# A nanobody against a Caballeronia DUF1488 protein

The target is a DUF1488 family protein from Caballeronia.

Target sequence: MSADQRGVTFVLASKYGSVECTILRATLEACFWLPPNADDAKTLKIFHDGADRIQAIALRKLLAHPAARLELTTADFLRG

Starting nanobody, numbered sequentially along the chain: QVQLVESGGGLVQAGDSLRLSCAASGRTSSNYAMGWFRQALGKEREFVAVIDWKTDYTYYTDSVKGRFTISRDNAKNTVYLQMNSLKPEDTAVYYCARTGDYEAIIVGAVGAYSYWGQGTQVTVSS

The two are predicted to dock like this:
Amino acid sequence: MSADQRGVTFVLASKYGSVECTILRATLEACFWLPPNADDAKTLKIFHDGADRIQAIALRKLLAHPAARLELTTADFLRG
Amino acid sequence: QVQLVESGGGLVQAGDSLRLSCAASGRTSSNYAMGWFRQALGKEREFVAVIDWKTDYTYYTDSVKGRFTISRDNAKNTVYLQMNSLKPEDTAVYYCARTGDYEAIIVGAVGAYSYWGQGTQVTVSS
């Protein structure tokens, strides 16, 4: 996994296959308290601290919208 | 109650090969993954490779693709990491890791792994 200006890119492994996912930096800012202008190390820390929630939402999105790549936006973290 | 015991670390020269082993004990289902992380001096622990015990799907960090191969022996409850074309950058303590039962995991997230070995040192000199 890696962090850059776009966000954090990771692999979600599941019994439905694996998929490359990116959680956008804006999503981390809005939903996970990432400070603006955070460096890559801080961004990865916030990602790891939120990993359980990110994992659950990524799986939900994969099941609803199967794709080779997934992008996790603020809309994905809204209720319901 | 899962215990992981690593072996196979050592001092080698650049270009050499080394094989790590990790034997797991305790009762398990087949719905878990086992693999390897490494930690170089002064750095955070990073993902290397993992194999899903049910599906045999493997995942590698980019810097080791084509050089490292993860495999398993189901009868021995053992995972292996074959490390070829070793570089000084591969110098680290290598940790065996295993998930609990899971539906989905973020492969490189340290928090996805519930059981850890003691670590084995790999040193690659130039």

All structures and binding effects here are computed, and only experiments could confirm them.

## The target's helix and the loop at Ser14

We begin in the binder's CDR3, swapping alanine 112 to leucine. The alanine has no steady contact with the target. The result is a predicted gain, and this candidate becomes the baseline. Leu112 rests against the target's helical residues Ala51, Asp52 and Gln55, so the longer nonpolar side chain probably covers surface that alanine cannot reach.

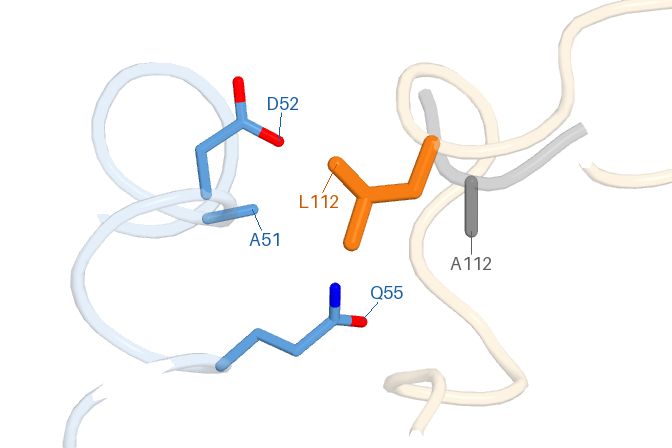
Alanine 112 to leucine beside target Ala51, Asp52 and Gln55, with the old side chain gray, the new one orange and the target's residues blue. The close-ups each come from a single predicted structure, whose polar contacts are dashed; only those that persist from model to model count as bonds in the text.

In the binder's CDR2, we take aspartate 52, also without a steady contact, to phenylalanine. A predicted gain follows, and we keep the swap. The ring lies against target Ala13 and Ser14, small residues that plausibly leave room for a flat, nonpolar group.

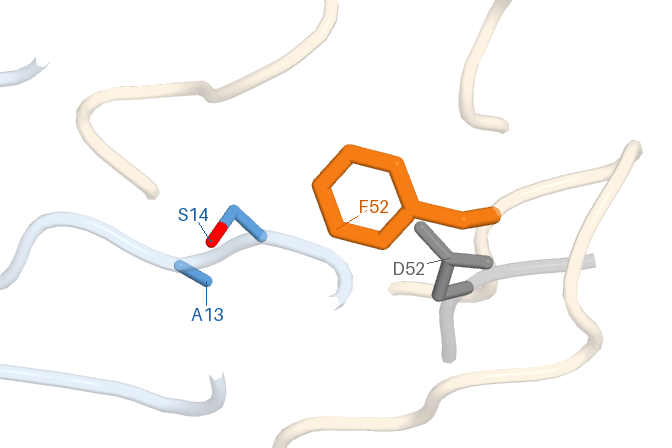
Aspartate 52 to phenylalanine, with target Ala13 and Ser14.

Next is isoleucine 105 to valine, in CDR3, where the binder's backbone hydrogen-bonds to that of target Ala13. Predicted binding is essentially level, so the baseline stands. Valine preserves the bond and touches target Gln55; isoleucine's extra carbon seems to matter little.

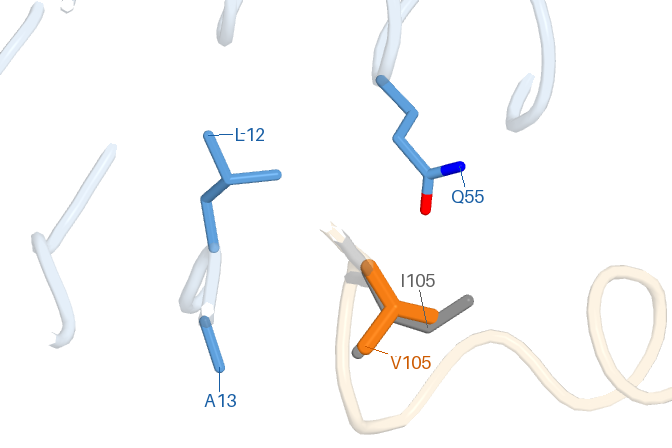
Isoleucine 105 to valine, with target Leu12, Ala13 and Gln55.

Now we swap phenylalanine 52, which covers target Ala13 and Ser14, to tyrosine. This brings a predicted loss, and phenylalanine stays. Tyrosine meets target Ser14 and Lys15 but leaves Ala13, perhaps because accommodating the hydroxyl shifts the ring.

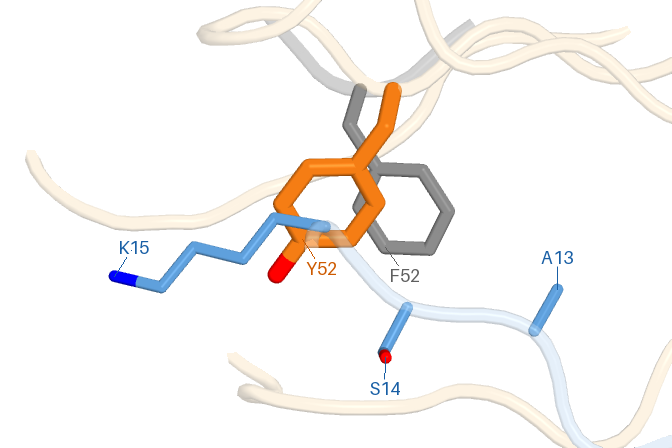
Phenylalanine 52 to tyrosine, with target Ala13, Ser14 and Lys15.

Consider glutamate 103 to aspartate, at a CDR3 position that only grazes target Ala13, Ser14, Lys15 and Leu59. The prediction hardly moves, and the baseline is unchanged. Aspartate is just as loosely engaged, which may explain why shortening the acid makes little difference.

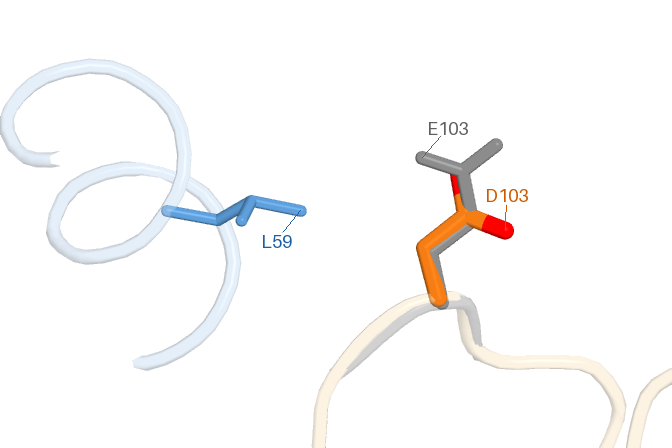
Glutamate 103 to aspartate, with target Leu59.

## The hydrophobic patch and the strand edge

We turn to isoleucine 106 to lysine. This CDR3 isoleucine nestles against target Phe10, Phe47, Ile54 and Gln55, and its backbone hydrogen-bonds to Gln55. The predicted loss is large, and we drop the candidate. It has no reliable bound structure to inspect, but a charge would probably be costly in such oily surroundings.

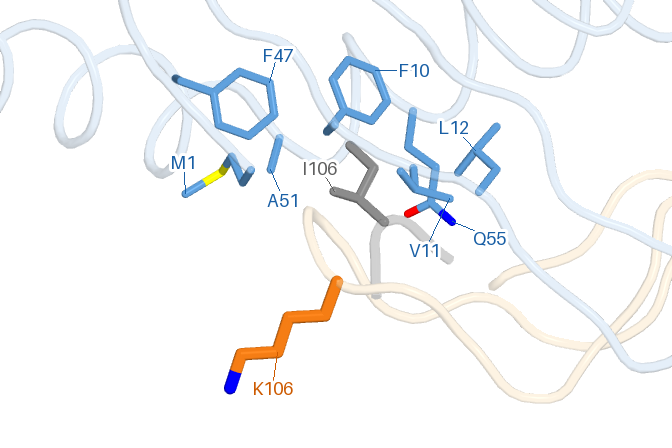
Isoleucine 106 to lysine, with target residues including Phe10, Phe47 and Gln55.

The next candidate pairs tyrosine 57 to glutamate with isoleucine 106 to phenylalanine. Tyr57, in CDR2, lies on target Gly17 and hydrogen-bonds to the backbone of Ser18, while Ile106 occupies the hydrophobic patch. Together the swaps give a large predicted loss and are discarded. The binder cannot be placed with confidence. Crowding at 106 or losing the ring at 57 could each be responsible.

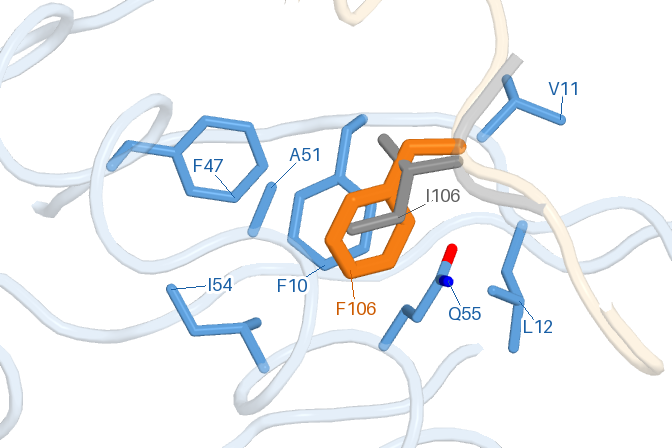
Isoleucine 106 to phenylalanine, with target residues including Phe10, Phe47 and Ile54.

Here we combine tyrosine 57 to arginine with valine 107 to tyrosine. Tyr57 contacts target Gly17 and Ser18; Val107, in CDR3, both leans on target Val11 and pairs with it backbone to backbone. We see a large predicted loss and keep neither. Arg57 bonds to the backbone of target Lys15 instead, and Tyr107 touches Val11 and Ala13 without the backbone bond. Disturbed strand pairing is a plausible cause, though the swaps cannot be separated.

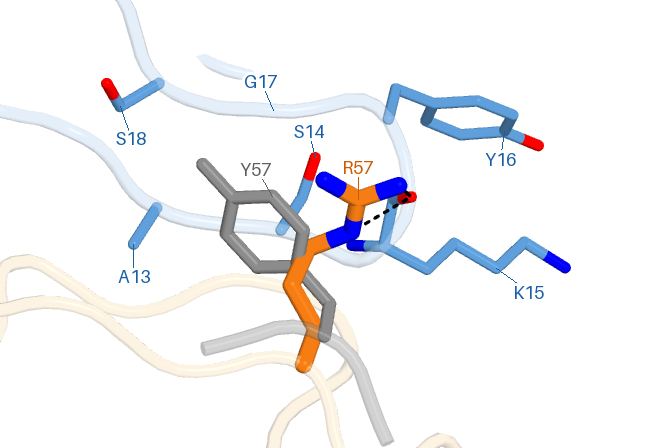
Tyrosine 57 to arginine, with the target's stretch from Ala13 to Ser18.

What about valine 107 to tryptophan alone, replacing the residue that pairs with target Val11? A large predicted loss rules it out. Tryptophan reaches target Val11 and Ala13, but the backbone bond disappears, and binder Tyr59 loses its contact with Val11. As with tyrosine, a bulky ring seems to pry the backbones apart.

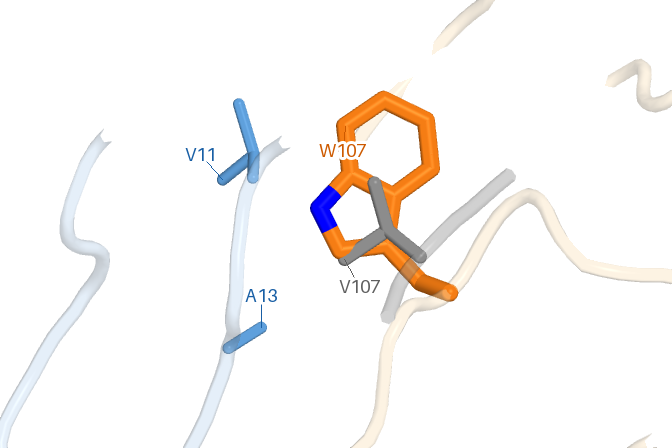
Valine 107 to tryptophan, with target Val11 and Ala13.

## Across the helix face and the strands

Our next swap is leucine 112 to serine, where leucine covers target Ala51, Asp52 and Gln55. The candidate suffers a large predicted loss, so leucine remains. Serine hydrogen-bonds to Gln55, but the packing is gone, and several CDR2 contacts lapse too. An exposed hydrogen bond is apparently a poor trade for nonpolar coverage.

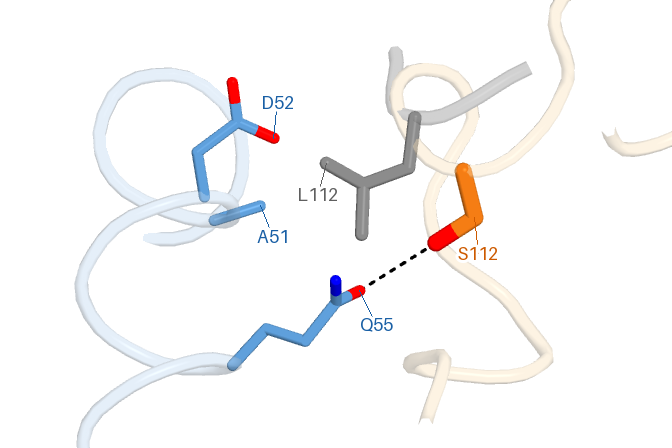
Leucine 112 to serine, with target Ala51, Asp52 and Gln55.

We swap valine 107, the partner of target Val11, to lysine. The predicted loss is large, and the baseline holds. No dependable complex emerges, but a long, charged side chain probably suits this nonpolar strand position less than compact valine does.

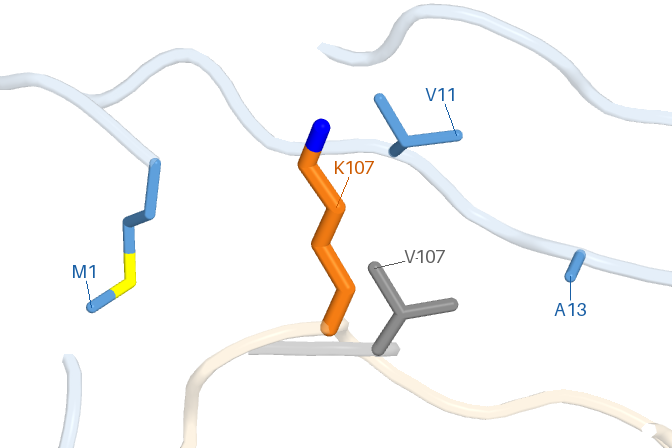
Valine 107 to lysine, with target Met1, Val11 and Ala13.

Now tyrosine 59 to histidine comes together with glutamate 103 to aspartate. Tyr59, in CDR2, sits against target Val11 and Ser18, while Glu103 only skims the target. The pair yields a predicted gain and becomes the baseline. His59 retains the packing and adds a hydrogen bond to Ser18; Asp103 remains peripheral. Because the aspartate swap was neutral alone, histidine is the likelier contributor, its smaller polar ring perhaps suiting the serine better.

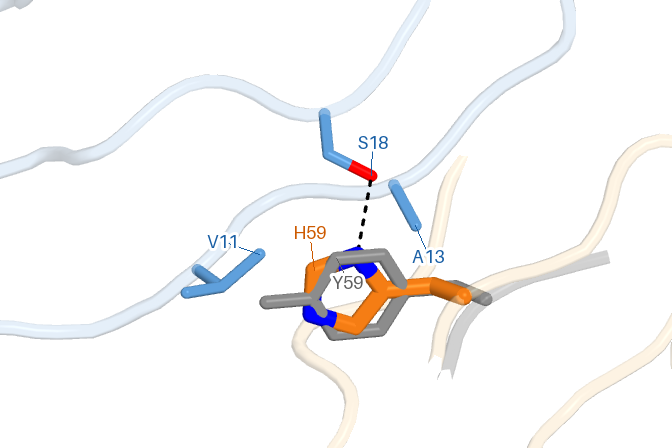
Tyrosine 59 to histidine, with target Val11, Ala13 and Ser18.

Then we try leucine 112 to tyrosine. In this baseline, leucine rests on target Ala51 and Asp52. Out comes a large predicted loss, and we retain leucine. Tyrosine contacts Gln55 instead, and binder Ile106 loses touch with target Ile54. With alanine and serine also faring worse than leucine, the site seems to favor a medium-sized aliphatic group.

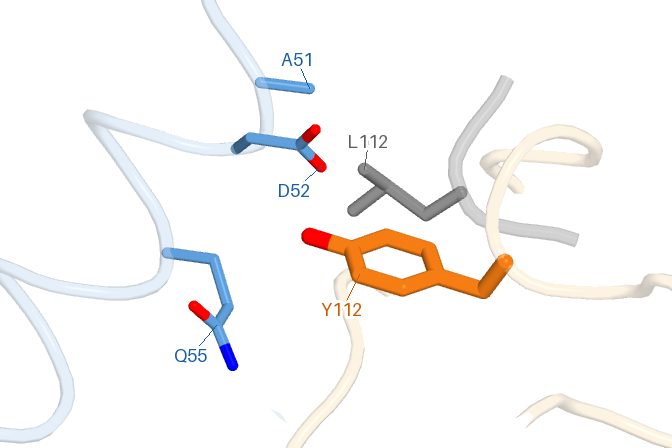
Leucine 112 to tyrosine, with target Ala51, Asp52 and Gln55.

## The Ser18 region and the core of CDR3

This candidate takes tyrosine 57 to arginine and isoleucine 106 to leucine. Tyr57 now lies on target Ser14 and Gly17 and hydrogen-bonds to Ser18, including its backbone; Ile106 holds the patch around target Phe10 and Phe47. The combination shows a large predicted loss and is set aside. Leu106 keeps isoleucine's contacts, whereas Arg57 only brushes the target's loop, and neighboring CDR2 contacts fall away. That casts suspicion on arginine without clearing leucine.

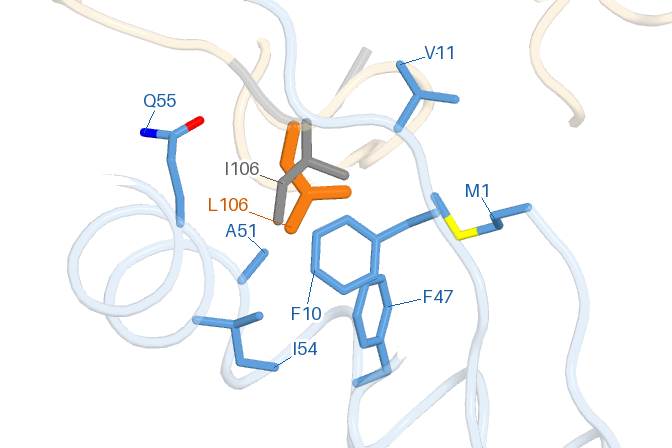
Isoleucine 106 to leucine, with target residues including Phe10, Phe47, Ile54 and Gln55.

We pair tyrosine 57 to phenylalanine with aspartate 103 to glycine. The tyrosine engages target Ser14, Gly17 and Ser18, and the aspartate is at the fringe of the interface. Here the calculation gives a large predicted loss, so neither swap is kept. The binding arrangement is uncertain. Removing the hydroxyl could cost hydrogen bonding, and glycine could loosen CDR3, but we cannot tell which matters.

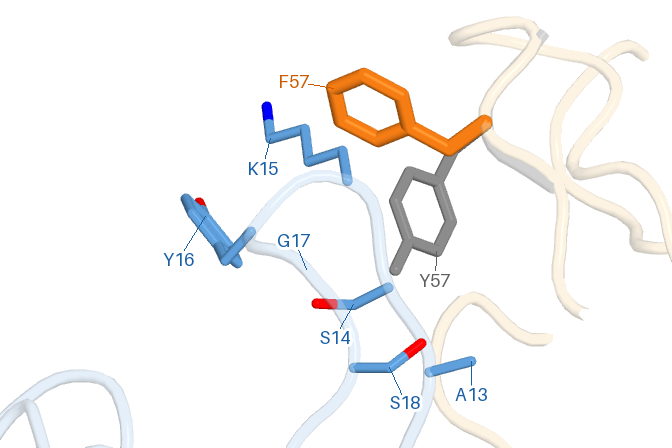
Tyrosine 57 to phenylalanine, laid onto the earlier design's pose, with target Ala13 through Ser18.

Take isoleucine 105 to glutamine, at the position whose backbone bonds to target Ala13. It produces a large predicted loss, leaving the baseline in place. The bond survives and CDR2 contacts rearrange, which does not clearly explain so big an effect. Since valine was tolerated, a branched nonpolar side chain may help hold CDR3 in shape.

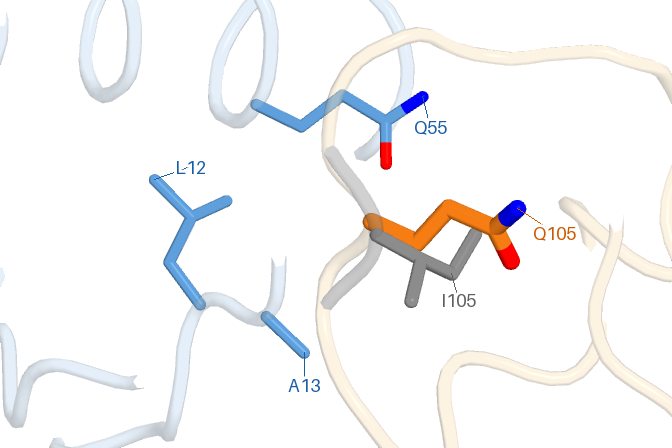
Isoleucine 105 to glutamine, with target Leu12, Ala13 and Gln55.

We swap isoleucine 106, seated against target Phe10, Phe47, Ile54 and Gln55, to tyrosine. The predicted loss is large, and isoleucine stays. As in the candidate with phenylalanine here, no trustworthy bound structure results, suggesting that the patch has too little room for an aromatic ring.

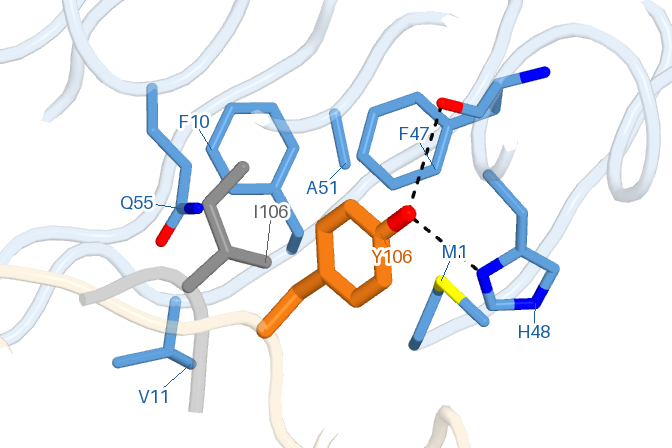
Isoleucine 106 to tyrosine, with target residues including Phe10, Phe47 and Gln55.

## The whole interface

The best design carries aspartate 52 to phenylalanine, tyrosine 59 to histidine, glutamate 103 to aspartate and alanine 112 to leucine. It shows a large predicted gain over the start, with a confidently modelled interface.

Final sequence: QVQLVESGGGLVQAGDSLRLSCAASGRTSSNYAMGWFRQALGKEREFVAVIFWKTDYTHYTDSVKGRFTISRDNAKNTVYLQMNSLKPEDTAVYYCARTGDYDAIIVGAVGLYSYWGQGTQVTVSS

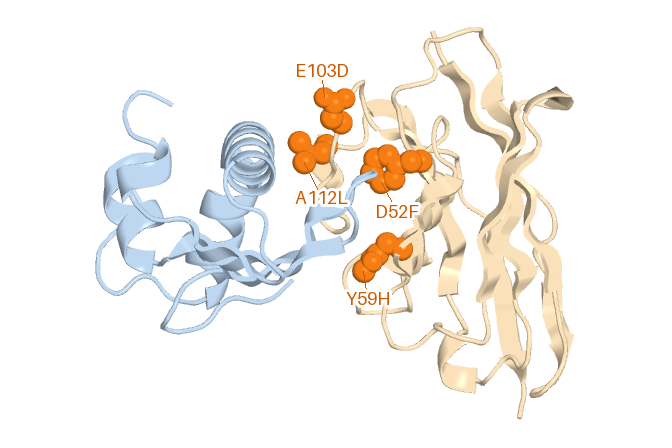
The final complex, with the target pale blue, the binder pale orange and the side chains that differ from the start as orange spheres.

So what does this target want? The predictions favor a CDR3 whose backbone pairs with target Val11 and Ala13 and hydrogen-bonds to Gln55. That means isoleucine or valine at binder position 105, isoleucine at 106 for the hydrophobic patch, and compact valine at 107, with leucine at 112 covering the target's helix.

In CDR2, they favor phenylalanine at 52 over target Ala13 and Ser14, and histidine at 59 and tyrosine at 57 bonding to target Ser18, although neither of those two positions was changed alone. Binder position 103 accepts either acid.

The predictions argue against lysine or aromatic rings at binder positions 106 and 107, glutamine at 105, serine or tyrosine at 112, and tyrosine at 52. Added bulk is favored where it covers unused target surface while leaving the backbone pairing intact.